# Sequence changes in a nanobody against a nuclear transport factor 2 family protein

## The surface and the starting design

The binder, a nanobody, covers a surface built from a helix, neighboring strands and a proline-containing loop. The target is a nuclear transport factor 2 family protein from Bacteroidota, and the sequence shown may be one domain of it. No nanobody described here was made or tested in a laboratory; structures and effects on binding alike are computed predictions.

Target sequence: MRQVAFFLVAAACASCVNTAGSSSSGNAVRVDSLTSVFVSGWNNKDSAAIMNTIAGNAIVMNDSIIYSGHSAIAANWVSSGVRVLSNIKTTSLIKDSDNKIAYDGGTYTLDLAPPGGPLLKEKGNYNLVWTKQADGSWKLTLIHIEDVTRMPDVP

Starting nanobody sequence: QVQLVESGGGSVQAGGSLRLSCAASGSVSSLQAMGWFRQAPGKEREGVAALNIAMLYTYYADSVKGRFTVSLDNAKNTVYLQMNSLKPEDTALYYCAASSEFADDFLLAEEFDYWGQGTQVTVSA

Modelled complex:
């Protein structure tokens, strides 16, 4: 209830300390929003929306499989993934940004539905890195997925 | 272009095991799937097992589920077919196949662009 009084007192030092006290504030870019747009593109099976989040020089590291650059990522990773991946959920464990780089690291779950195959649940770890582009937009430059585990989805 | 070379065929008694290998060379970075097909004398060629490279999921014909395993050594661009509990009905010429395009059913031969010459598997009663 007296947070306004402490906030006003902290404002007297705010120019020297307030950004240190609110390290996850996201004043320049909201990392949650960057992750949400990327994940929503997958969940909507929207290849164009997914690729719009990805930088021209990006790298996807999916376990031992590496795709480098916009063309390979679109043709080989996104095209294949949108057909079989759904219900992607992330749990962020660490995220931060400055005016050049943003990152989000955590765990995910998803459904994998291979055509004609068994339905599977997948979980793993992710690390997403965005870099601020010359035009001021934020694009993924690293997509890293590892520790992938798959289990039958009980019908 | 992609070249596929099969090896590991041979003769075995029923209940035995064999492992087939298929080494891919050439423009392998464009491949999206690799798989195994077989053709017995007087029968049509049929899909046996396949995998999607990007998402690393697999397909198996019902007749081989639980007995055969397809796997990929990505560093060597080599796909394997481990065949256990072999039956006389498994006797066939086995072909490796690869595709540069995504397909909804990788047990269909028309989805594959590149083919090996085949390796014979013979299972005696």
């Amino acid at each position: 209830m007296r947070q306004v009084a402490f906030f006003l007192v902290a404002a007297a030092c705010a120019s020297c300390v307030n950004t240190a006290g609110s390290s996850s504030s996201g004043n320049a870019v909201r990392v949650d929003s960057l992750t949400s747009v990327f994940v929503s593109g997958w969940n909507n099976k929207d290849s164009a929306a997914i690729m719009n989040t990805i930088a021209g020089n990006a790298i996807v590291m999916n376990d031992s499989i590496i795709y480098s650059g916009h063309s390979a990522i679109a043709a080989n990773w996104v095209s294949s993934g949108v057909r079989v991946l759904s219900n992607i959920k992330t749990t962020s464990l660490i995220k931060d940004s400055d005016n050049k780089i943003a990152y989000d690291g955590g765990t995910y779950t998803l459904d994998l539905a291979p055509p004609g195959g068994p339905l599977l649940k997948e979980k793993g770890n992710y690390n997403l890195v965005w870099t601020k582009q010359a035009d001021g937009s934020w694009k993924l430059t690293l997509i890293h997925i590892e520790d992938v585990t798959r289990m039958p989805d009980v019908p | 272009q992609v070249q596929l070379v099969e090896s590991g065929g041979g003769s075995v008694q029923a209940g035995g095991s064999l492992r087939l290998s298929c080494a891919a060379s050439g423009s392998v970075s464009s491949l999206q799937a690799m798989g195994w097909f077989r053709q017995a004398p007087g029968k049509e060629r049929e899909g046996v097992a396949a995998l999607n490279i990007a998402m690393l999921y697999t397909y198996y014909a019902d007749s081989v589920k639980g007995r055969f395993t397809v796997s990929l050594d990505n560093a060597k661009n080599t796909v394997y077919l481990q065949m256990n509990s072999l039956k006389p009905e498994d006797t066939a010429l086995y072909y490796c196949a690869a595709s540069s395009e995504f397909a909804d059913d990788f047990l269909l031969a028309e989805e594959f662009d590149y083919w090996g010459q085949g390796t014979q598997v013979t299972v005696s009663a």

Residues are numbered sequentially along each chain, not by an antibody scheme.

On the target, the modelled site included Ala75, Asn76, Ser80, Arg83 and Val84 around the helix, Asn62, Ile65, Leu112 and Arg150 in strands, and Pro114 and Pro115 in a loop. The binder's second loop (CDR2) supplied much of the contact. Its Tyr57 lay against the target's Val84, Leu112, Pro114 and Pro115. Its Met55 packed on Trp77, Gly81 and Leu85, while the backbones of Met55 and Leu56 hydrogen-bonded to Arg150. Tyr59 hydrogen-bonded to the backbone of Pro115. From the first loop (CDR1), Gln32 hydrogen-bonded to Asn76 and to the backbone of Ala75; from the third (CDR3), Phe102 packed on Ser80 and Arg83.

Each round below was compared with the incumbent, the best design up to that point.

## Round 1: Ser100Arg

The change replaced a small polar residue in CDR3 with a long, positively charged one. Ser100 had no lasting contact with the target. The change was predicted to be tolerated, with no real gain, and the incumbent stayed. Arg100 made no lasting contact either, which probably explains why its charge mattered little.

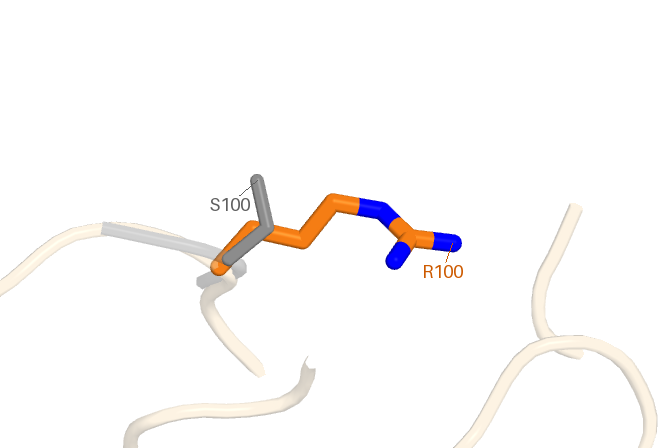
Close-up of Ser100Arg, with the old side chain in gray and the new one in orange; no target residue (blue) is close enough to be drawn. Each close-up shows one of several predicted models, with close polar atoms joined by dashes; the discussion ignores those that don't recur across predictions.

## Round 2: Tyr59Trp

In CDR2, Tyr59 packed on the target's Pro115 and hydrogen-bonded to its backbone. Tryptophan in its place was roughly neutral by the model, so the incumbent was kept. Trp59 retained both the packing and the hydrogen bond. A likely reason for the small effect is that both side chains are aromatic and can hydrogen-bond.

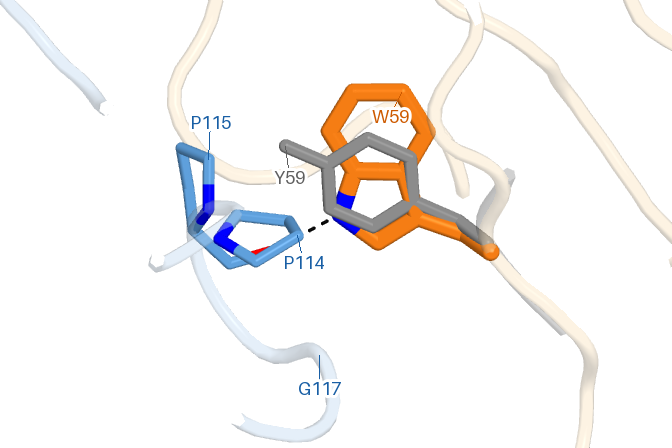
Close-up of Tyr59Trp with the target's Pro114, Pro115 and Gly117.

## Round 3: Tyr57Trp and Phe102Leu

Two changes came together. Tyr57 packed on the target's Val84, Leu112, Pro114 and Pro115; Phe102 packed on Ser80 and Arg83. The pair was much less likely to bind, by the model, and was dropped. The prediction settled on no reliable placement, so new contacts could not be read. Trp57 is bulkier than tyrosine and Leu102 lacks an aromatic ring; either may have contributed, and this round cannot separate them.

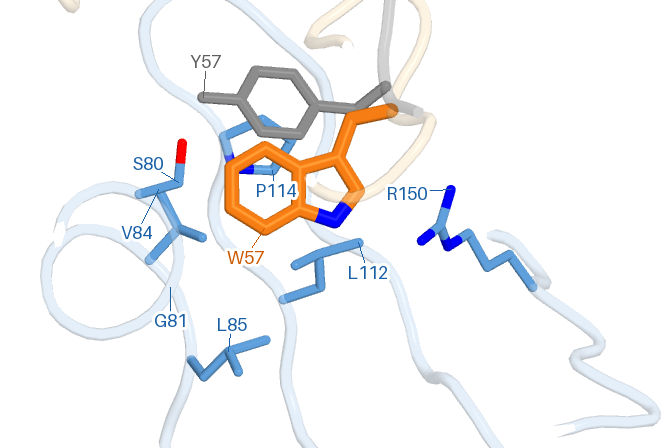
Close-up of Tyr57Trp with the target's Ser80, Gly81, Val84, Leu85, Leu112, Pro114 and Arg150.

## Round 4: Phe106Tyr

This change added a hydroxyl group to an aromatic residue in CDR3. Phe106 had no lasting contact with the target. The tyrosine version was more likely to bind, by the model, and became the incumbent. Tyr106 still made no lasting contact, and the hydrogen bond from Asn52 to the target's Ser80 disappeared. The contacts therefore do not explain the gain.

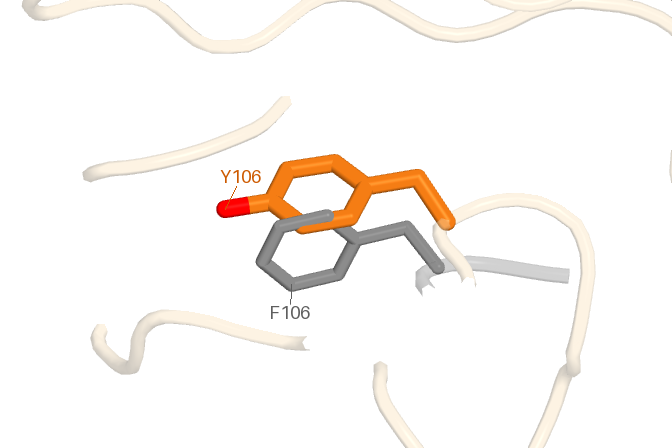
Close-up of Phe106Tyr; no target residue is close enough to be drawn.

## Round 5: Tyr57Lys

Here Tyr57, still packed on the target's Val84, Leu112, Pro114 and Pro115, was replaced by lysine alone. The change was predicted to be severely damaging, and the incumbent remained. No trustworthy pose emerged from which to read contacts. Lysine lacks the aromatic ring and brings a positive charge to a largely nonpolar patch, a plausible cause of the loss.

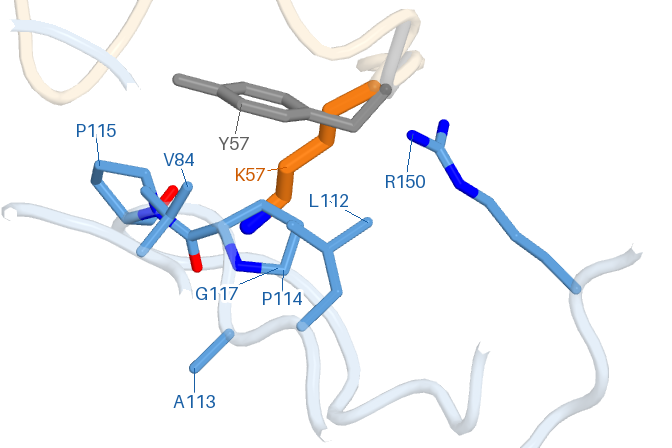
Close-up of Tyr57Lys, laid onto the earlier design's pose, with the target's Val84, Leu112, Ala113, Pro114, Pro115, Gly117 and Arg150.

## Round 6: Tyr57Arg

Arginine was placed at the same position, against the same four target residues. By the model, this design was far less likely to bind than the incumbent, which was retained. Again the modelled placement was too uncertain to reveal new contacts. As with lysine, a charged side chain without an aromatic ring probably suits this patch poorly.

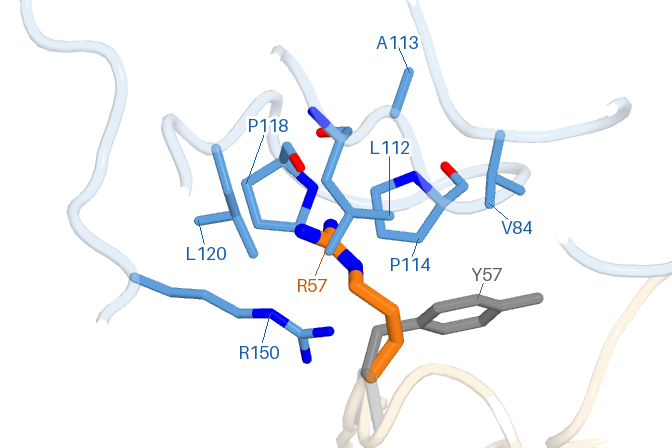
Close-up of Tyr57Arg, laid onto the earlier design's pose, with the target's Val84, Leu112, Ala113, Pro114, Pro118, Leu120 and Arg150.

## Round 7: Ile53Val

Ile53, in CDR2, made only slight contact with the target's Ile65. Shortening it to valine was predicted to be tolerated without improving on the incumbent, which stayed in place. Val53 kept the same slight contact, and the backbone of Ser29 gained a hydrogen bond to the target's Asn76. Both side chains are nonpolar and similar in shape, which likely accounts for the small effect.

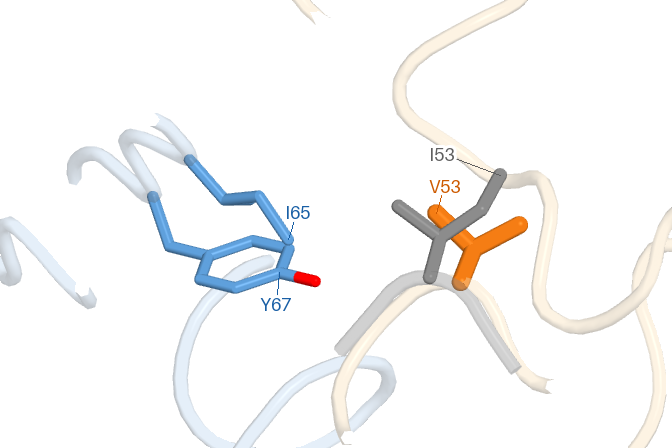
Close-up of Ile53Val with the target's Ile65 and Tyr67.

## Round 8: Ala103Leu

Ala103, in CDR3, just reached the target's Pro115. Enlarging it to leucine was predicted to be advantageous, and the new design became the incumbent. Leu103 touched Pro115 no more firmly than before, although the backbone of Ser29 now hydrogen-bonded to Asn76. The greater nonpolar bulk may have helped, but the contacts offer little direct support.

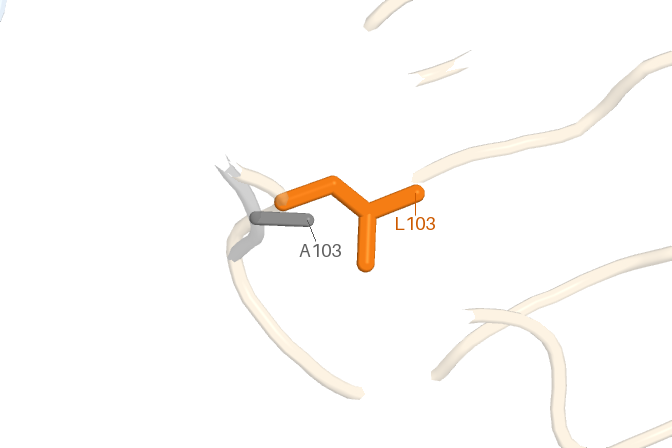
Close-up of Ala103Leu; no target residue is close enough to be drawn.

## Round 9: Gln32Asp and Ile53Leu

In the incumbent, Gln32 lightly touched the target's Ala75, Asn76 and Ser80, and Ile53 lightly touched Ile65 and Tyr67. Changing both made binding less likely, by the model, and the pair was set aside. Asp32 kept only the slight contact with Ser80, while Leu53 matched its predecessor. The shorter, negatively charged aspartate is a possible cause, but the two effects were not separated.

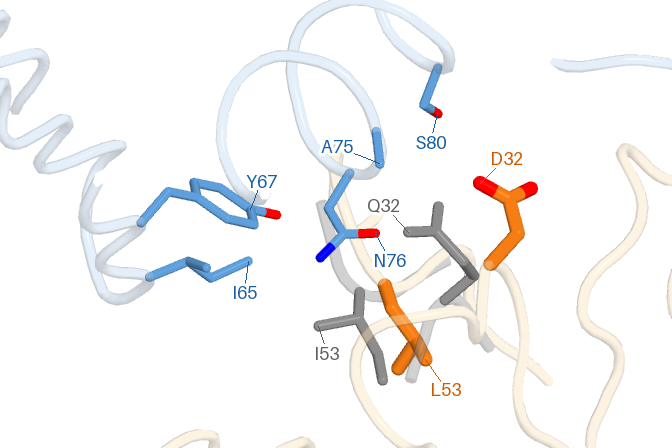
Close-up of Gln32Asp and Ile53Leu with the target's Ile65, Tyr67, Ala75, Asn76 and Ser80.

## Round 10: Met55Thr and Phe102Trp

Met55 packed on the target's Gly81 and Leu85, and its backbone hydrogen-bonded to Arg150. Phe102 packed on Ser80, Arg83, Val84 and Pro115. Together, the two changes were predicted to be strongly damaging, so the incumbent held. The model gave no dependable pose. Thr55 is smaller and more polar than methionine, and Trp102 is larger than phenylalanine; the fault could lie with either or both.

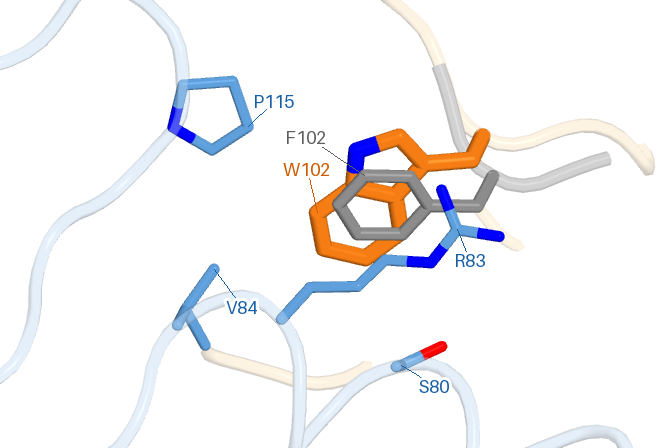
Close-up of Phe102Trp with the target's Ser80, Arg83, Val84 and Pro115.

## Round 11: Gln32Thr and Tyr57Met

Gln32 had its light contacts with the target's Ala75, Asn76 and Ser80; Tyr57 packed on Val84, Leu112, Pro114 and Pro115. With both replaced, the design was much less likely to bind, by the model, and was not carried forward. Its contacts could not be assigned with confidence. Met57 is nonpolar but lacks tyrosine's ring and hydroxyl, which may have mattered, though Thr32 could also have contributed.

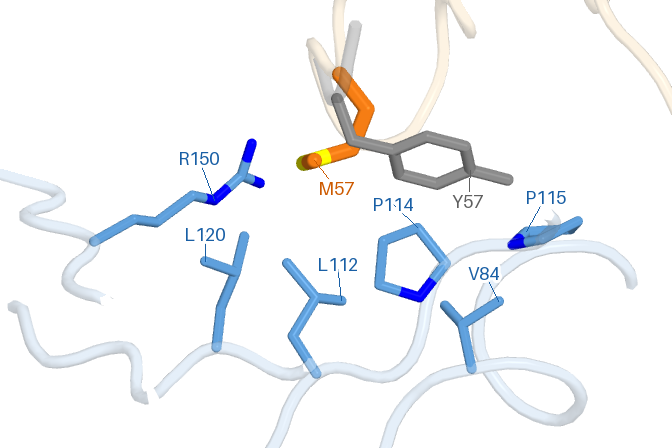
Close-up of Tyr57Met with the target's Val84, Leu112, Pro114, Pro115, Leu120 and Arg150.

## Round 12: Leu31Phe and Asn52Ser

Leu31, in CDR1, had no lasting contact with the target, and Asn52, in CDR2, only brushed Ser80. The two changes together were predicted to be highly advantageous, and the design became the incumbent. Neither Phe31 nor Ser52 made a lasting contact. Elsewhere, Ser29 now packed on the target's Tyr67, Ile53 on Ile65 and Met55 on Val84, while Met55 left Gly81 and Leu85 and Tyr57 left Val84. The gain may reflect this resettling, but it cannot be assigned to either change.

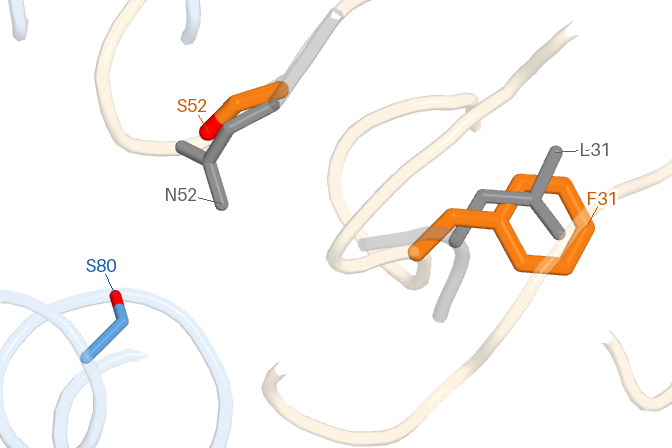
Close-up of Asn52Ser and Leu31Phe with the target's Ser80.

## Round 13: Met55Leu and Tyr59His

Met55 now packed on the target's Val84, Leu112, Pro114 and Pro115, with its backbone hydrogen-bonded to Arg150; Tyr59 hydrogen-bonded to the backbone of Pro115. The double change was predicted to be severely damaging, and the incumbent stayed. Leu55 kept Val84, Leu112 and the Arg150 bond but lost both prolines, and His59 merely brushed Pro115. These losses probably contributed, in proportions this round leaves open.

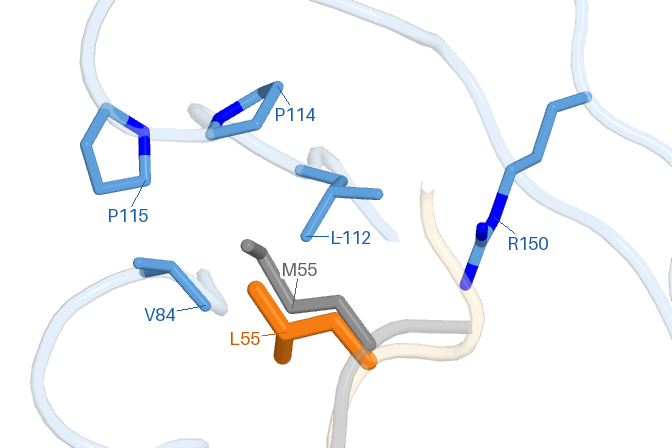
Close-up of Met55Leu with the target's Val84, Leu112, Pro114, Pro115 and Arg150.

## Round 14: Asp104Trp

Asp104, in CDR3, made slight contact with the target's Pro115. Tryptophan in its place made binding far less likely, by the model, and was rejected. Trp104 packed on Trp77, Ser80, Gly81, Val84, Leu85 and Leu112, but the whole nanobody sat differently. The bulky aromatic side chain probably favored this other pose, so its added contact was no advantage.

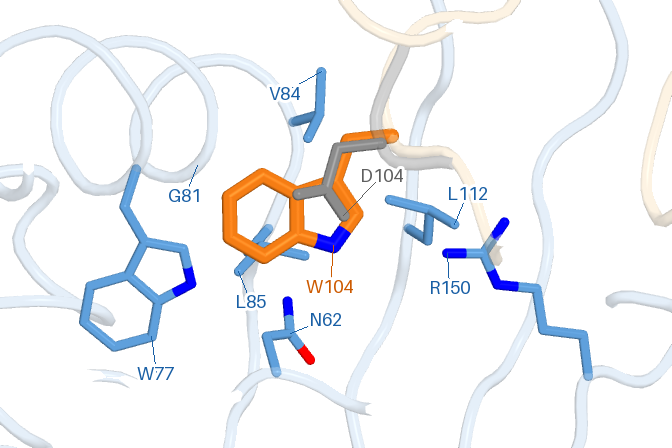
Close-up of Asp104Trp, the old binder laid onto the new pose, with the target's Asn62, Trp77, Gly81, Val84, Leu85, Leu112 and Arg150.

## Round 15: Thr58Glu

Thr58, in CDR2, had no lasting contact with the target. Glutamate there was predicted to be tolerated, leaving the incumbent unchanged. Glu58 made no lasting contact either, so its negative charge likely had little to act on.

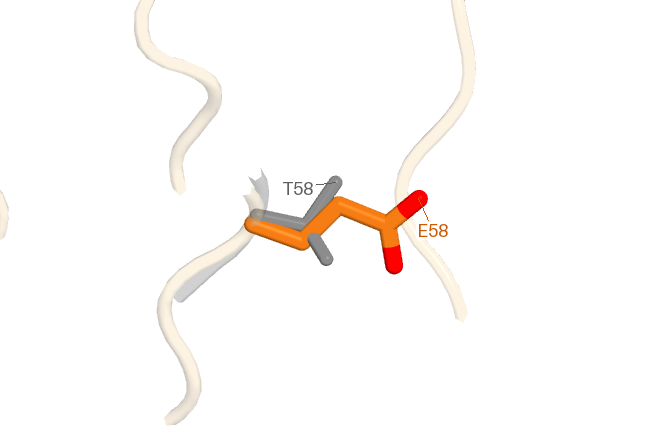
Close-up of Thr58Glu; no target residue is close enough to be drawn.

## The final design

The best design overall was the incumbent from round 12, carrying Leu31Phe, Asn52Ser, Ala103Leu and Phe106Tyr. It was much more likely to bind than the starting design, by the model, and its interface was predicted with confidence.

Final nanobody sequence: QVQLVESGGGSVQAGGSLRLSCAASGSVSSFQAMGWFRQAPGKEREGVAALSIAMLYTYYADSVKGRFTVSLDNAKNTVYLQMNSLKPEDTALYYCAASSEFLDDYLLAEEFDYWGQGTQVTVSA

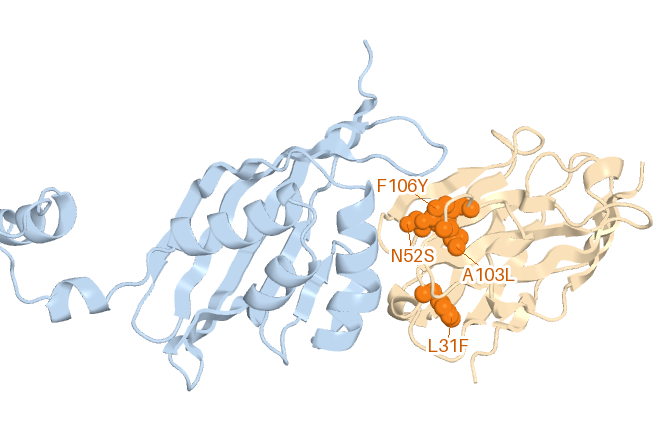
The whole final complex, with the target in pale blue, the binder in pale orange and the side chains that differ from the start as orange spheres.

## What this target wants from a binder

The predictions favored a CDR2 that lies against the target's Val84, Leu112 and proline loop. Tyrosine was the best side chain tried at position 57: lysine and arginine each failed alone, while tryptophan and methionine failed only in company. Position 55 appeared to want methionine, though threonine and leucine were tried only alongside other changes. Position 59 accepted tyrosine or tryptophan, aromatic side chains that kept the hydrogen bond to Pro115's backbone; histidine remains in doubt because it came with Met55Leu.

Around the edge, a nonpolar side chain suited position 53 beside the target's Ile65, and valine served about as well as isoleucine. Glutamine at 32 could hydrogen-bond to Ala75's backbone, but its replacements were never tested alone. Phenylalanine at 102 packed on the target's Ser80, Arg83, Val84 and Pro115 in the final model; its need is likewise suggested rather than isolated.

In CDR3, leucine at 103 and tyrosine at 106 were each favored on their own, and Tyr106 packed on Pro115 in the final model. Phe31 and Ser52 were favored only as a pair. Positions 58 and 100, away from the target, tolerated the charged residues tried. The predictions advise against positive charge at position 57 and against tryptophan at 104, where extra contact came with a different, less favorable pose.